Scientist: The target is a PIN domain-containing protein from Cyanophyceae: MLDTHTFIWYSEGLPNLPNPIRIAIEDADQAYVSIVSLWEIAIKVSLGKLALQADYTTLESGLLSARLTLLPISFDDTVGVISLPSHHRDPFDRILVAQAINLNCPLVSRDSILDAYPVQRSWV

The starting antibody Fv, with heavy (HC) and light (LC) chains each numbered sequentially, is: VH: EVQLVQSGAEVKKPGSSVKVSCKASGGSFRNYSISWVRQAPGQGLEWMGGIAPTTGKTNYAQKFQGRVTITADESTSTAYMELSSLRSEDTAVYYCAREDTYEDVIDSWGQGTLVTVSS VL: NFMLTQPHSVSESPGKTVTISCTRSSGSIGSSDVYWYQQRPGSAPTTVIYRNDERFSGVPDRFSGSIDSSSNSASLTISGLKTEDEADYYCQSWSWSTFEDVFGGGTKLTVL

Predicted complex (target, then binder):
Amino acid sequence: MLDTHTFIWYSEGLPNLPNPIRIAIEDADQAYVSIVSLWEIAIKVSLGKLALQADYTTLESGLLSARLTLLPISFDDTVGVISLPSHHRDPFDRILVAQAINLNCPLVSRDSILDAYPVQRSWV
Amino acid sequence: EVQLVQSGAEVKKPGSSVKVSCKASGGSFRNYSISWVRQAPGQGLEWMGGIAPTTGKTNYAQKFQGRVTITADESTSTAYMELSSLRSEDTAVYYCAREDTYEDVIDSWGQGTLVTVSS
Amino acid sequence: NFMLTQPHSVSESPGKTVTISCTRSSGSIGSSDVYWYQQRPGSAPTTVIYRNDERFSGVPDRFSGSIDSSSNSASLTISGLKTEDEADYYCQSWSWSTFEDVFGGGTKLTVL
């Protein structure tokens, strides 16, 4: 599963994403992006804090064309948030971590603060 | 390398307005946001607001809401900050800063523009 | 909205290590990323640390950032102090309640 920054970097072809990570995402049988990441992006775009090359309204079709799977939030994901340690309180990151745990998949993120959670963080 | 070049120092009377410009030299504002930060003499940094030049979306600090207007002209790579109803406590150096929105990091600061408000 | 409290000044000798604290008054320090800026006298600020612990391009590895949830604070640590490190340092974070960037009051670092 990609975190929000990894998704932005992957979808817009940015050098911020190291080649080994890009290849790993492209070669994966399943690569996920959460609806929570799209929500975070929408908030930042609306506040002038994020300027995408693409129009926000094209992000869903773009991620599908890139063979990414868009995940909804499940009730079980919200239950998972309750049991997470209080190391980090960013609600977007906490729900992404809960989703990755529930799916038993790695979370692709450069953010080492996420190592405080019971999730496998993937970054080279 | 991008340089942010701001307009020159200004002396203003209370109740008037000031408009400070910030031009990117050797780059553009595409995929960036521009923030305005001020610093009163001997004081700390204070965020005023920002703009995404590509979309025109703005965000203002509550303290300045109603007095500050931030605009941008993408074709000239220039951002503007206008502060109205000036008071003596608005005497400060006004900085523009360019944020790489892909990394959430300010990668360039303007040289600053001193605005002095005196009677 | 919250405040970020920094010590007004710190001083230390060349070659030593200094830590500048940044304490959040309400809500969790971890709810938003913390940034650090250096401002030398008469100059514009420059970015030192972004996203809690990442060094900006050209910043020496003797600069590091950290978060301490138990004290609700962030820290900038400068090891191997040099006289050129003498500057004002500001922390900054984002407020989700007001949608604003919030700066700390600043810390004057003196290298004696």
């Amino acid at each position: 599963m990609l975190d929000t920054h990894t998704f932005i970097w992957y979808s817009e072809g940015l050098p911020n994403l190291p080649n080994p990570i890009r290849i790993a995402i492209e070669d994966a049988d399943q690569a996920y992006v959460s609806i929570v990441s799209l929500w975070e992006i929408a908030i930042k775009v609306s506040l002038g804090k994020l300027a995408l090359q693409a129009d926000y309204t094209t992000l869903e079709s773009g991620l599908l064309s890139a063979r990414l799977t868009l995940l909804p939030i499940s009730f079980d994901d919200t239950v998972g948030v309750i049991s997470l340690p209080s190391h980090h309180r960013d609600p977007f990151d906490r729900i992404l971590v809960a989703q990755a745990i529930n799916l038993n998949c790695p979370l692709v993120s450069r953010d080492s603060i996420l190592d405080a959670y019971p999730v496998q963080r993937s970054w080279v | 390398e991008v340089q942010l070049v701001q307009s020159g120092a200004e002396v203003k009377k209370p109740g008037s307005s000031v408009k400070v410009s910030c031009k990117a030299s050797g780059g553009s504002f595409r995929n960036y946001s521009i923030s305005w930060v001020r610093q009163a003499p001997g004081q700390g940094l204070e965020w005023m607001g920002g703009i995404a030049p590509t979309t025109g979306k703005t965000n203002y600090a509550q303290k300045f809401q109603g007095r500050v207007t931030i605009t941008a002209d993408e074709s000239t790579s220039t951002a503007y900050m206008e502060l109205s109803s000036l008071r003596s406590e608005d005497t400060a150096v006004y900085y523009c800063a360019r944020e790489d929105t892909y990394e959430d990091v300010i990668d360039s600061w303007g040289q600053g523009t001193l605005v002095t408000v005196s009677s | 909205n919250f405040m970020l409290t920094q010590p007004h000044s710190v001083s230390e000798s060349p070659g030593k290590t200094v830590t500048i604290s940044c304490t959040r008054s309400s809500g969790s320090i971890g709810s938003s990323d913390v940034y650090w800026y250096q401002q030398r006298p008469g100059s514009a600020p420059t970015t030192v640390i972004y996203r809690n612990d990442e060094r900006f391009s050209g910043v020496p590895d003797r600069f590091s950032g950290s978060i301490d949830s138990s004290s609700n604070s962030a820290s900038l640590t400068i090891s191997g102090l040099k006289t050129e490190d003498e500057a004002d340092y500001y922390c900054q974070s984002w407020s989700w309640s007001t949608f604003e960037d919030v700066f700390g009051g600043g810390t004057k670092l003196t290298v004696l």

Colleague: However plausible they seem, all the structures and binding effects here are computed predictions, not measurements.

Scientist: Characterise the effect of HC E99G with LC F99G on binding to the target.

Colleague: Favourable: predicted binding improves, and this variant becomes the current lead. HC 99 gives up its salt bridge to target K49, while LC 99 trades packing against target L47 for a backbone hydrogen bond to that same lysine. LC W94 shifts from target L47 to K44, and LC W96 gains target I43. Removing the phenyl ring may let the tryptophans settle, but neither mutation can be credited alone.

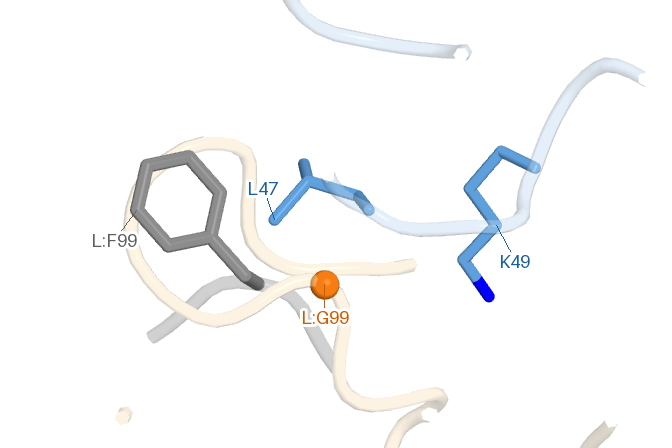
LC F99G is shown with target L47 and K49, with the old side chain gray, the new one orange and target residues blue. Here and below, any dashes link polar atoms that lie close in one sampled model; a bond that most other predictions lack is treated as absent in the text.

Scientist: Give me a call on LC I29V with LC Y50F: keep, cut, or indifferent?

Colleague: Indifferent; modelled binding is flat, so the lead stays. Before and after, LC 29 only grazes target R89 and LC 50 only grazes target R110.

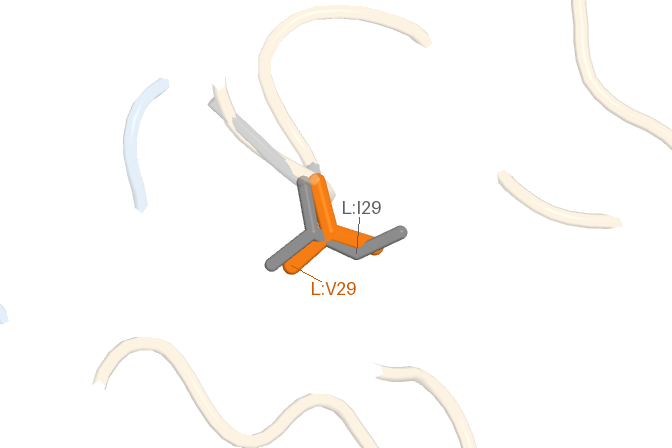
LC I29V is shown, with no target residue near enough to draw.

Scientist: Might HC D104E make this a weaker binder?

Colleague: Not weaker; stronger, in fact, by prediction, and it joins the lead. Either acid at this CDR-H3 position hydrogen-bonds to target H5 and forms a salt bridge with target K44. The partners are unchanged, so perhaps glutamate's extra methylene reaches them with less strain.

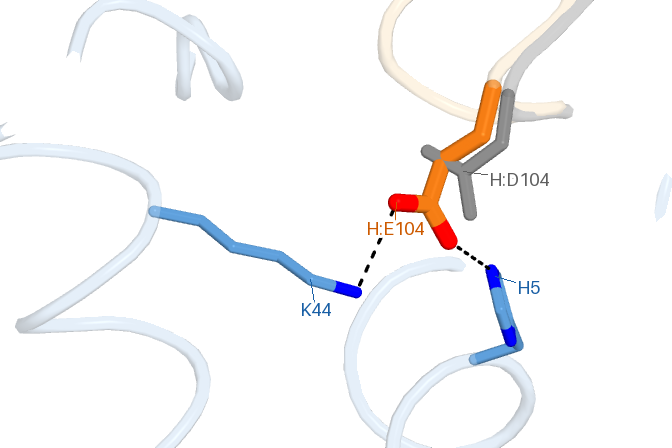
HC D104E is shown with target H5 and K44.

Scientist: How would you characterise LC D101T?

Colleague: Unfavourable: predicted binding suffers, so aspartate stays. Its salt bridge from CDR-L3 to target K49 becomes a hydrogen bond from neutral threonine, which suggests that the lysine prefers a charged partner here.

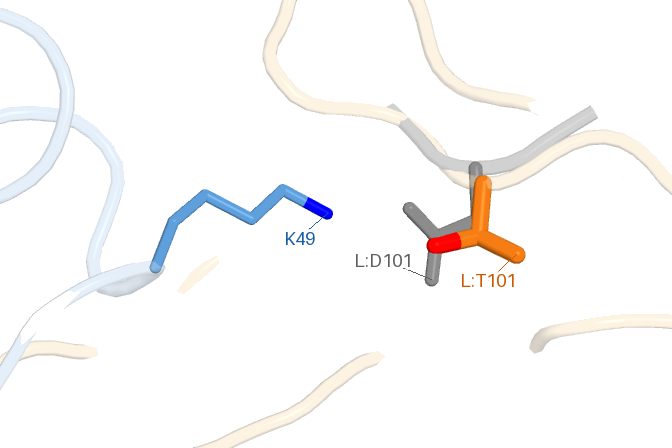
LC D101T is shown with target K49.

Scientist: Keep, cut, or indifferent on HC R30N with LC I29M?

Colleague: Indifferent; computed binding is level, and neither is adopted. HC 30 stops packing against target Q53, while LC 29 still only brushes target R89. That arginine contact seems dispensable in this pairing.

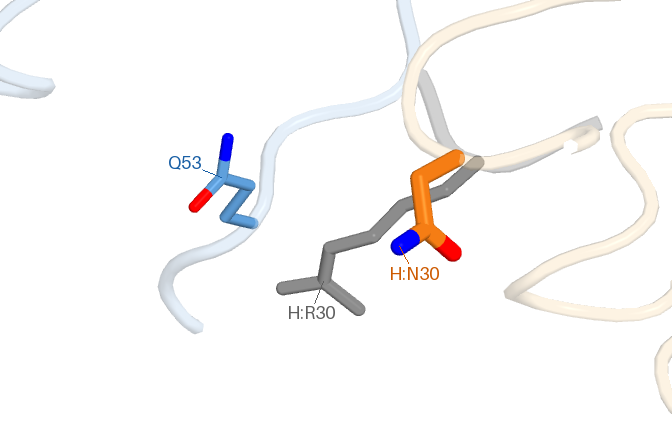
HC R30N is shown with target Q53.

Scientist: Does LC R51T weaken binding?

Colleague: Yes, it is predicted to, so arginine stays. In CDR-L2, it packs against and hydrogen-bonds to target H5, despite lying near the positive target R110. Threonine loses those contacts, and the backbone bond from HC Y102 to target W9 goes too. These losses apparently outweigh any relief from charge repulsion.

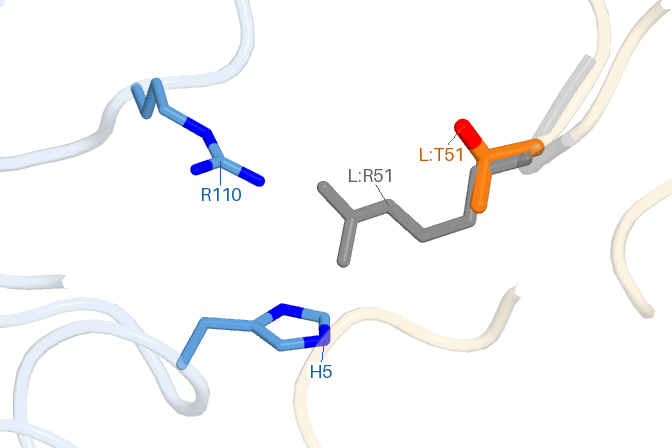
LC R51T is shown with target H5 and R110.

Scientist: Characterise LC G30Y together with LC Y50N.

Colleague: Strongly unfavourable: predicted binding suffers greatly, and both are dropped. The new CDR-L1 tyrosine lies against target H87, H88 and R89, and hydrogen-bonds to R89 and, backbone to backbone, D90. But LC 50 leaves target R110, LC S28 stops packing against target R89, and LC R51 releases target H5. New contacts may be displacing more useful ones, though the two mutations' effects cannot be separated.

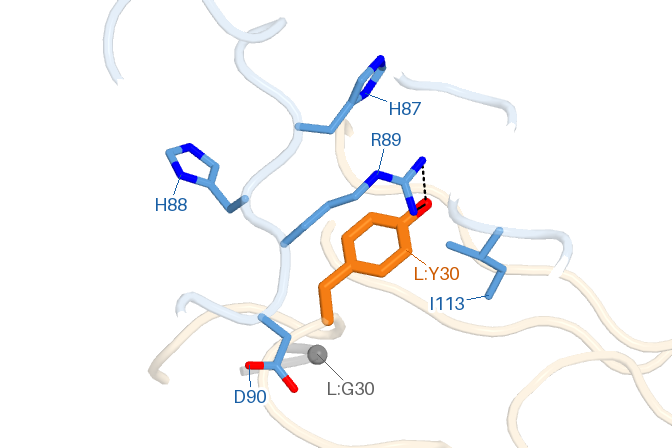
LC G30Y is shown with target H87, H88, R89, D90 and I113.

Scientist: What is your call on LC W94Y?

Colleague: Cut; modelled binding worsens. The CDR-L3 tryptophan rests against target K44 and K49, which tyrosine hardly reaches, and LC R51 also loses its hydrogen bond to target H5. The broader indole probably covers the lysines' hydrocarbon stems better.

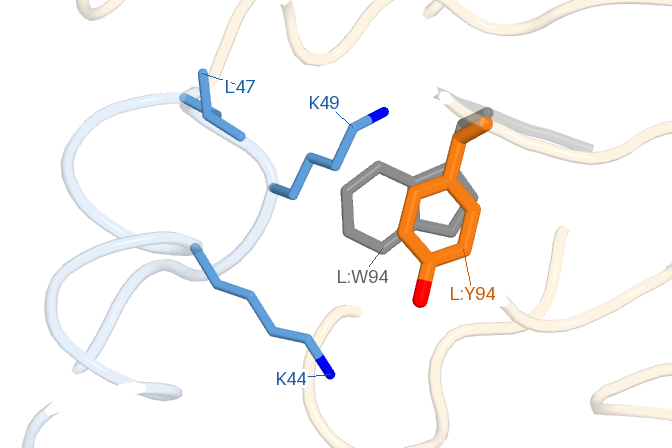
LC W94Y is shown with target K44, L47 and K49.

Scientist: I wonder whether HC N31T with HC Y32N makes a weaker binder.

Colleague: Not weaker, just equivalent in the prediction, so the lead stands. HC 31 loses faint contact with target A51 and Q53, while HC 32 begins to skim target A51. Little seems to be at stake either way.

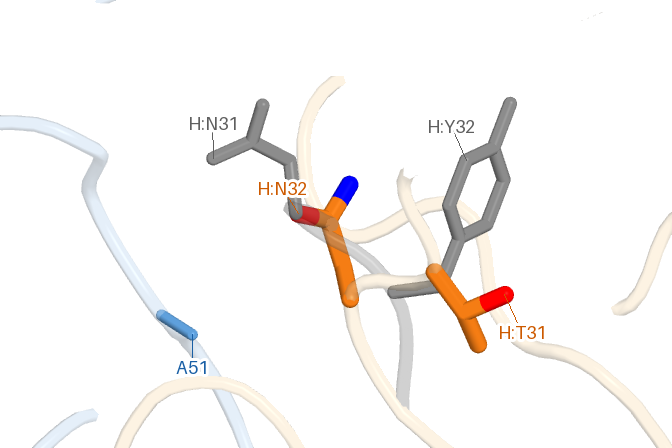
HC N31T and HC Y32N are shown with target A51, with the old binder laid onto the new pose.

Scientist: What effect does HC K57T have?

Colleague: Neutral: predicted binding is unaltered, and lysine stays. This CDR-H2 position swaps glancing contact with target V45, S46 and G48 for packing against G48, and LC W96 picks up target E40, with no evident net benefit.

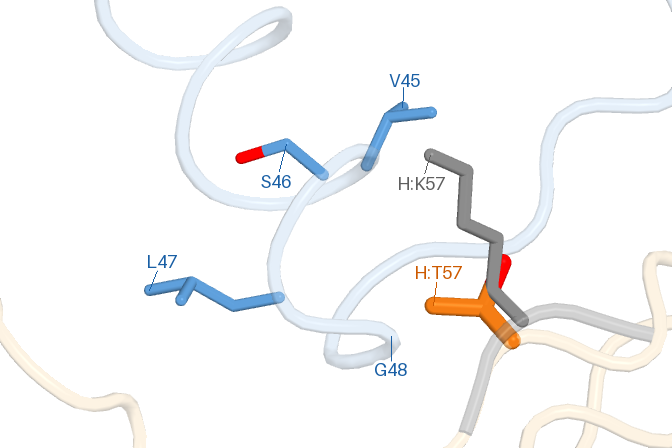
HC K57T is shown with target V45, S46, L47 and G48.

Scientist: Give me a call on LC S28W with LC G99Q.

Colleague: Cut; computed binding worsens sharply. Tryptophan loses the serine's hydrogen bond and packing with target R89. Glutamine trades the backbone bond to target K49 for packing against target L47, and both LC W94 and LC W96 come off target K44. This resembles the arrangement with LC F99, hinting that a large side chain there is unhelpful, although either mutation could be responsible.

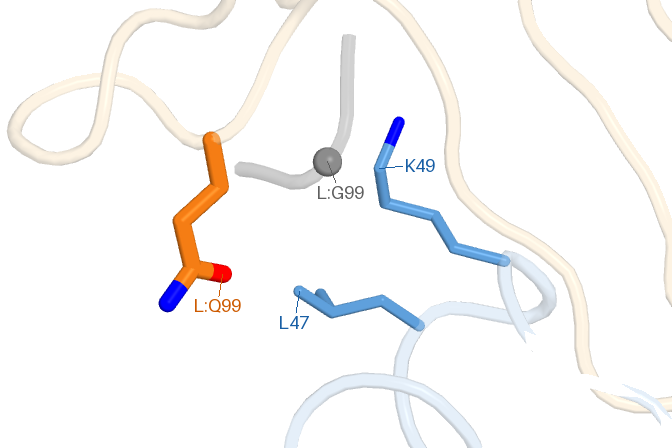
LC G99Q is shown with target L47 and K49.

Scientist: Is the binder weaker with LC G30N?

Colleague: Yes, a weaker binder is predicted, so glycine stays. Asparagine adds packing against target H88 and R89, but LC R51 again loses target H5. Both variants with a side chain at LC 30 share that loss, so filling this space may shift the light chain unfavourably.

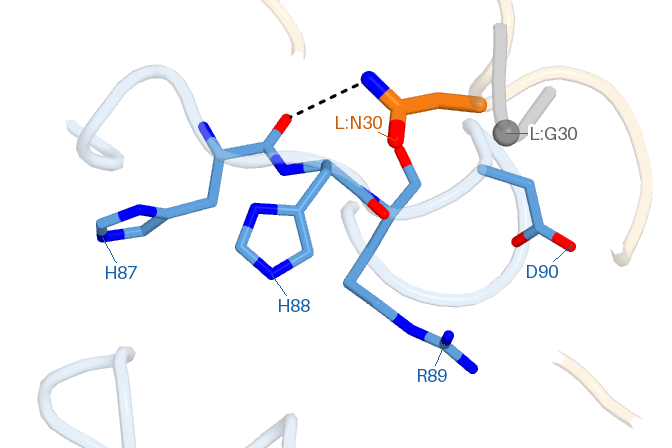
LC G30N is shown with target H87, H88, R89 and D90.

Scientist: Characterise the effect of HC N31L.

Colleague: Neutral: expected binding is about the same, and the lead is unchanged. The CDR-H1 asparagine only skims target A51 and Q53. Leucine packs against the latter, but hydrophobic contact with a polar residue may offer little.

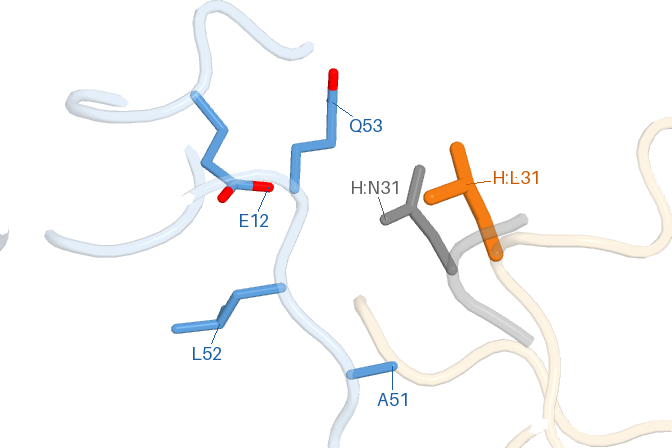
HC N31L is shown with target E12, A51, L52 and Q53.

Scientist: And HC N31A: keep, cut, or indifferent?

Colleague: Indifferent; predicted binding is flat, so asparagine remains. Alanine just brushes target A51, and HC Y102 gains a hydrogen bond to target Q53. The current lead seems to depend little on the amide at HC 31.

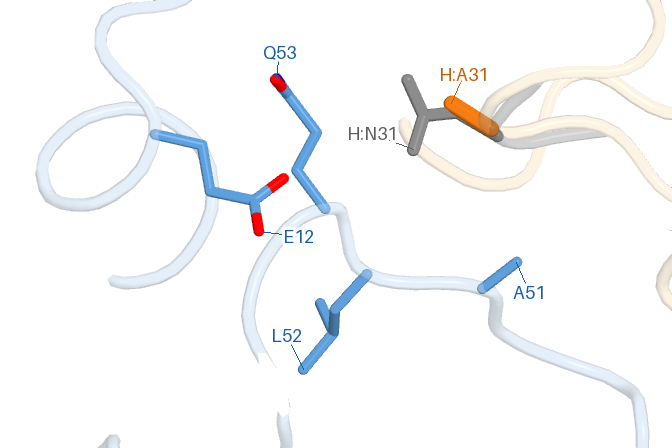
HC N31A is shown with target E12, A51, L52 and Q53.

Scientist: Could you tell me whether HC E103D weakens binding?

Colleague: Yes, modelled binding is weaker, so glutamate stays. Both acids hydrogen-bond to target N16 and form a salt bridge with target R110, so the contacts don't explain it. The shorter side chain may reach them less comfortably.

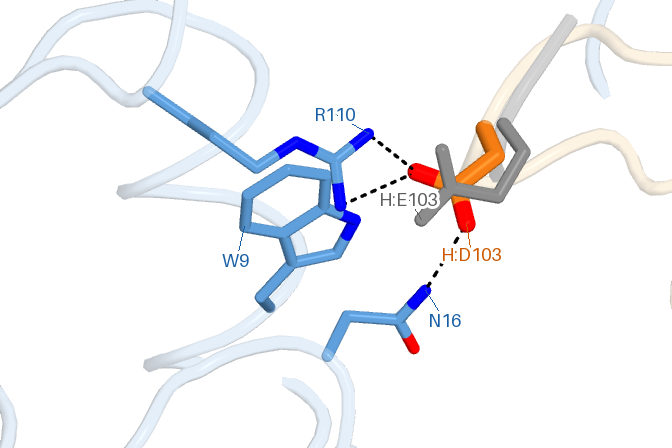
HC E103D is shown with target W9, N16 and R110.

Scientist: How does HC N31K affect binding?

Colleague: Unfavourably: predicted binding suffers, and the lead stands. Lysine loses the slight contacts with target A51 and Q53, but so does threonine in its paired variant, at no apparent cost. The contacts leave this unexplained, though the added positive charge could matter.

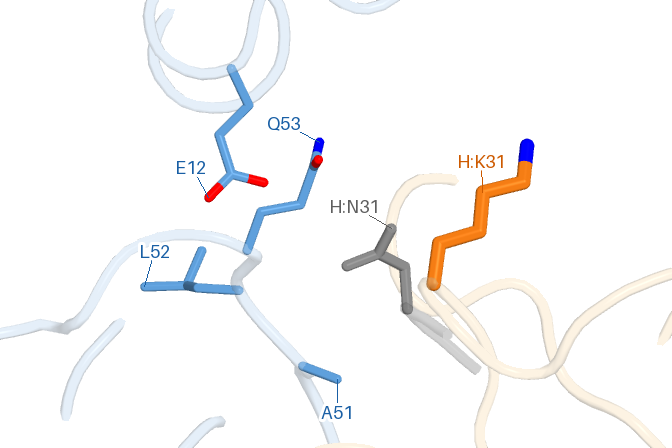
HC N31K is shown with target E12, A51, L52 and Q53.

Scientist: What is your call on HC Y102P with LC D53Y?

Colleague: Keep; predicted binding improves, and both join the lead. Proline gives up the tyrosine's contacts with target I8 and E12, but retains packing against target L14 and the backbone bond to target W9. HC N31 now hydrogen-bonds to target E12 and the A51 backbone. LC Y53 lies against target I113, where aspartate has no lasting contact. Proline may stiffen CDR-H3 while the new tyrosine covers a hydrophobic spot, but their shares are unknown.

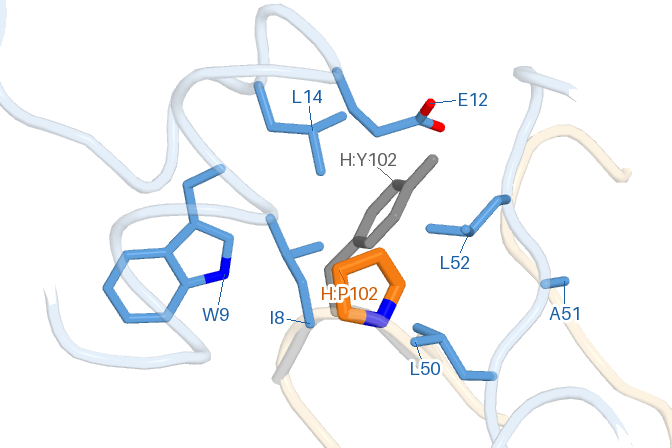
HC Y102P is shown with target I8, W9, E12, L14, L50, A51 and L52.

Scientist: Which design is best overall?

Colleague: That variant, carrying HC E99G, Y102P and D104E with LC D53Y and F99G. It is predicted to bind far better than the start, and its interface is modelled with confidence. Its sequence is: VH: EVQLVQSGAEVKKPGSSVKVSCKASGGSFRNYSISWVRQAPGQGLEWMGGIAPTTGKTNYAQKFQGRVTITADESTSTAYMELSSLRSEDTAVYYCARGDTPEEVIDSWGQGTLVTVSS VL: NFMLTQPHSVSESPGKTVTISCTRSSGSIGSSDVYWYQQRPGSAPTTVIYRNYERFSGVPDRFSGSIDSSSNSASLTISGLKTEDEADYYCQSWSWSTGEDVFGGGTKLTVL

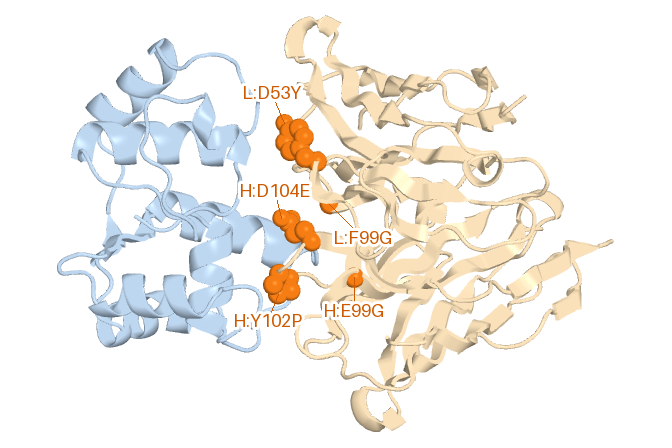
The whole final complex is shown with the target pale blue, the binder pale orange and side chains that differ from the start as orange spheres.

Scientist: What does this target want from a binder?

Colleague: The predictions favour acids facing its positive residues: glutamate over aspartate at HC 103 for target R110 and N16, the same at HC 104 for target K44 and H5, and aspartate at LC 101 for target K49. They also favour LC R51 against target H5 and a broad aromatic, LC W94, across target K44 and K49. In the final model, LC W96 covers target I43, K44 and F92, and HC T101 meets target K49, L50 and A51, though neither is varied.

Glycines at HC 99 and LC 99 are favoured as a pair, as are HC P102 and LC Y53. The predictions argue against a side chain at LC 30, lysine at HC 31, and enlarging LC 28 and LC 99 together. Extra contacts around target H88 and R89 look like a poor trade when they cost LC R51 its hold on target H5.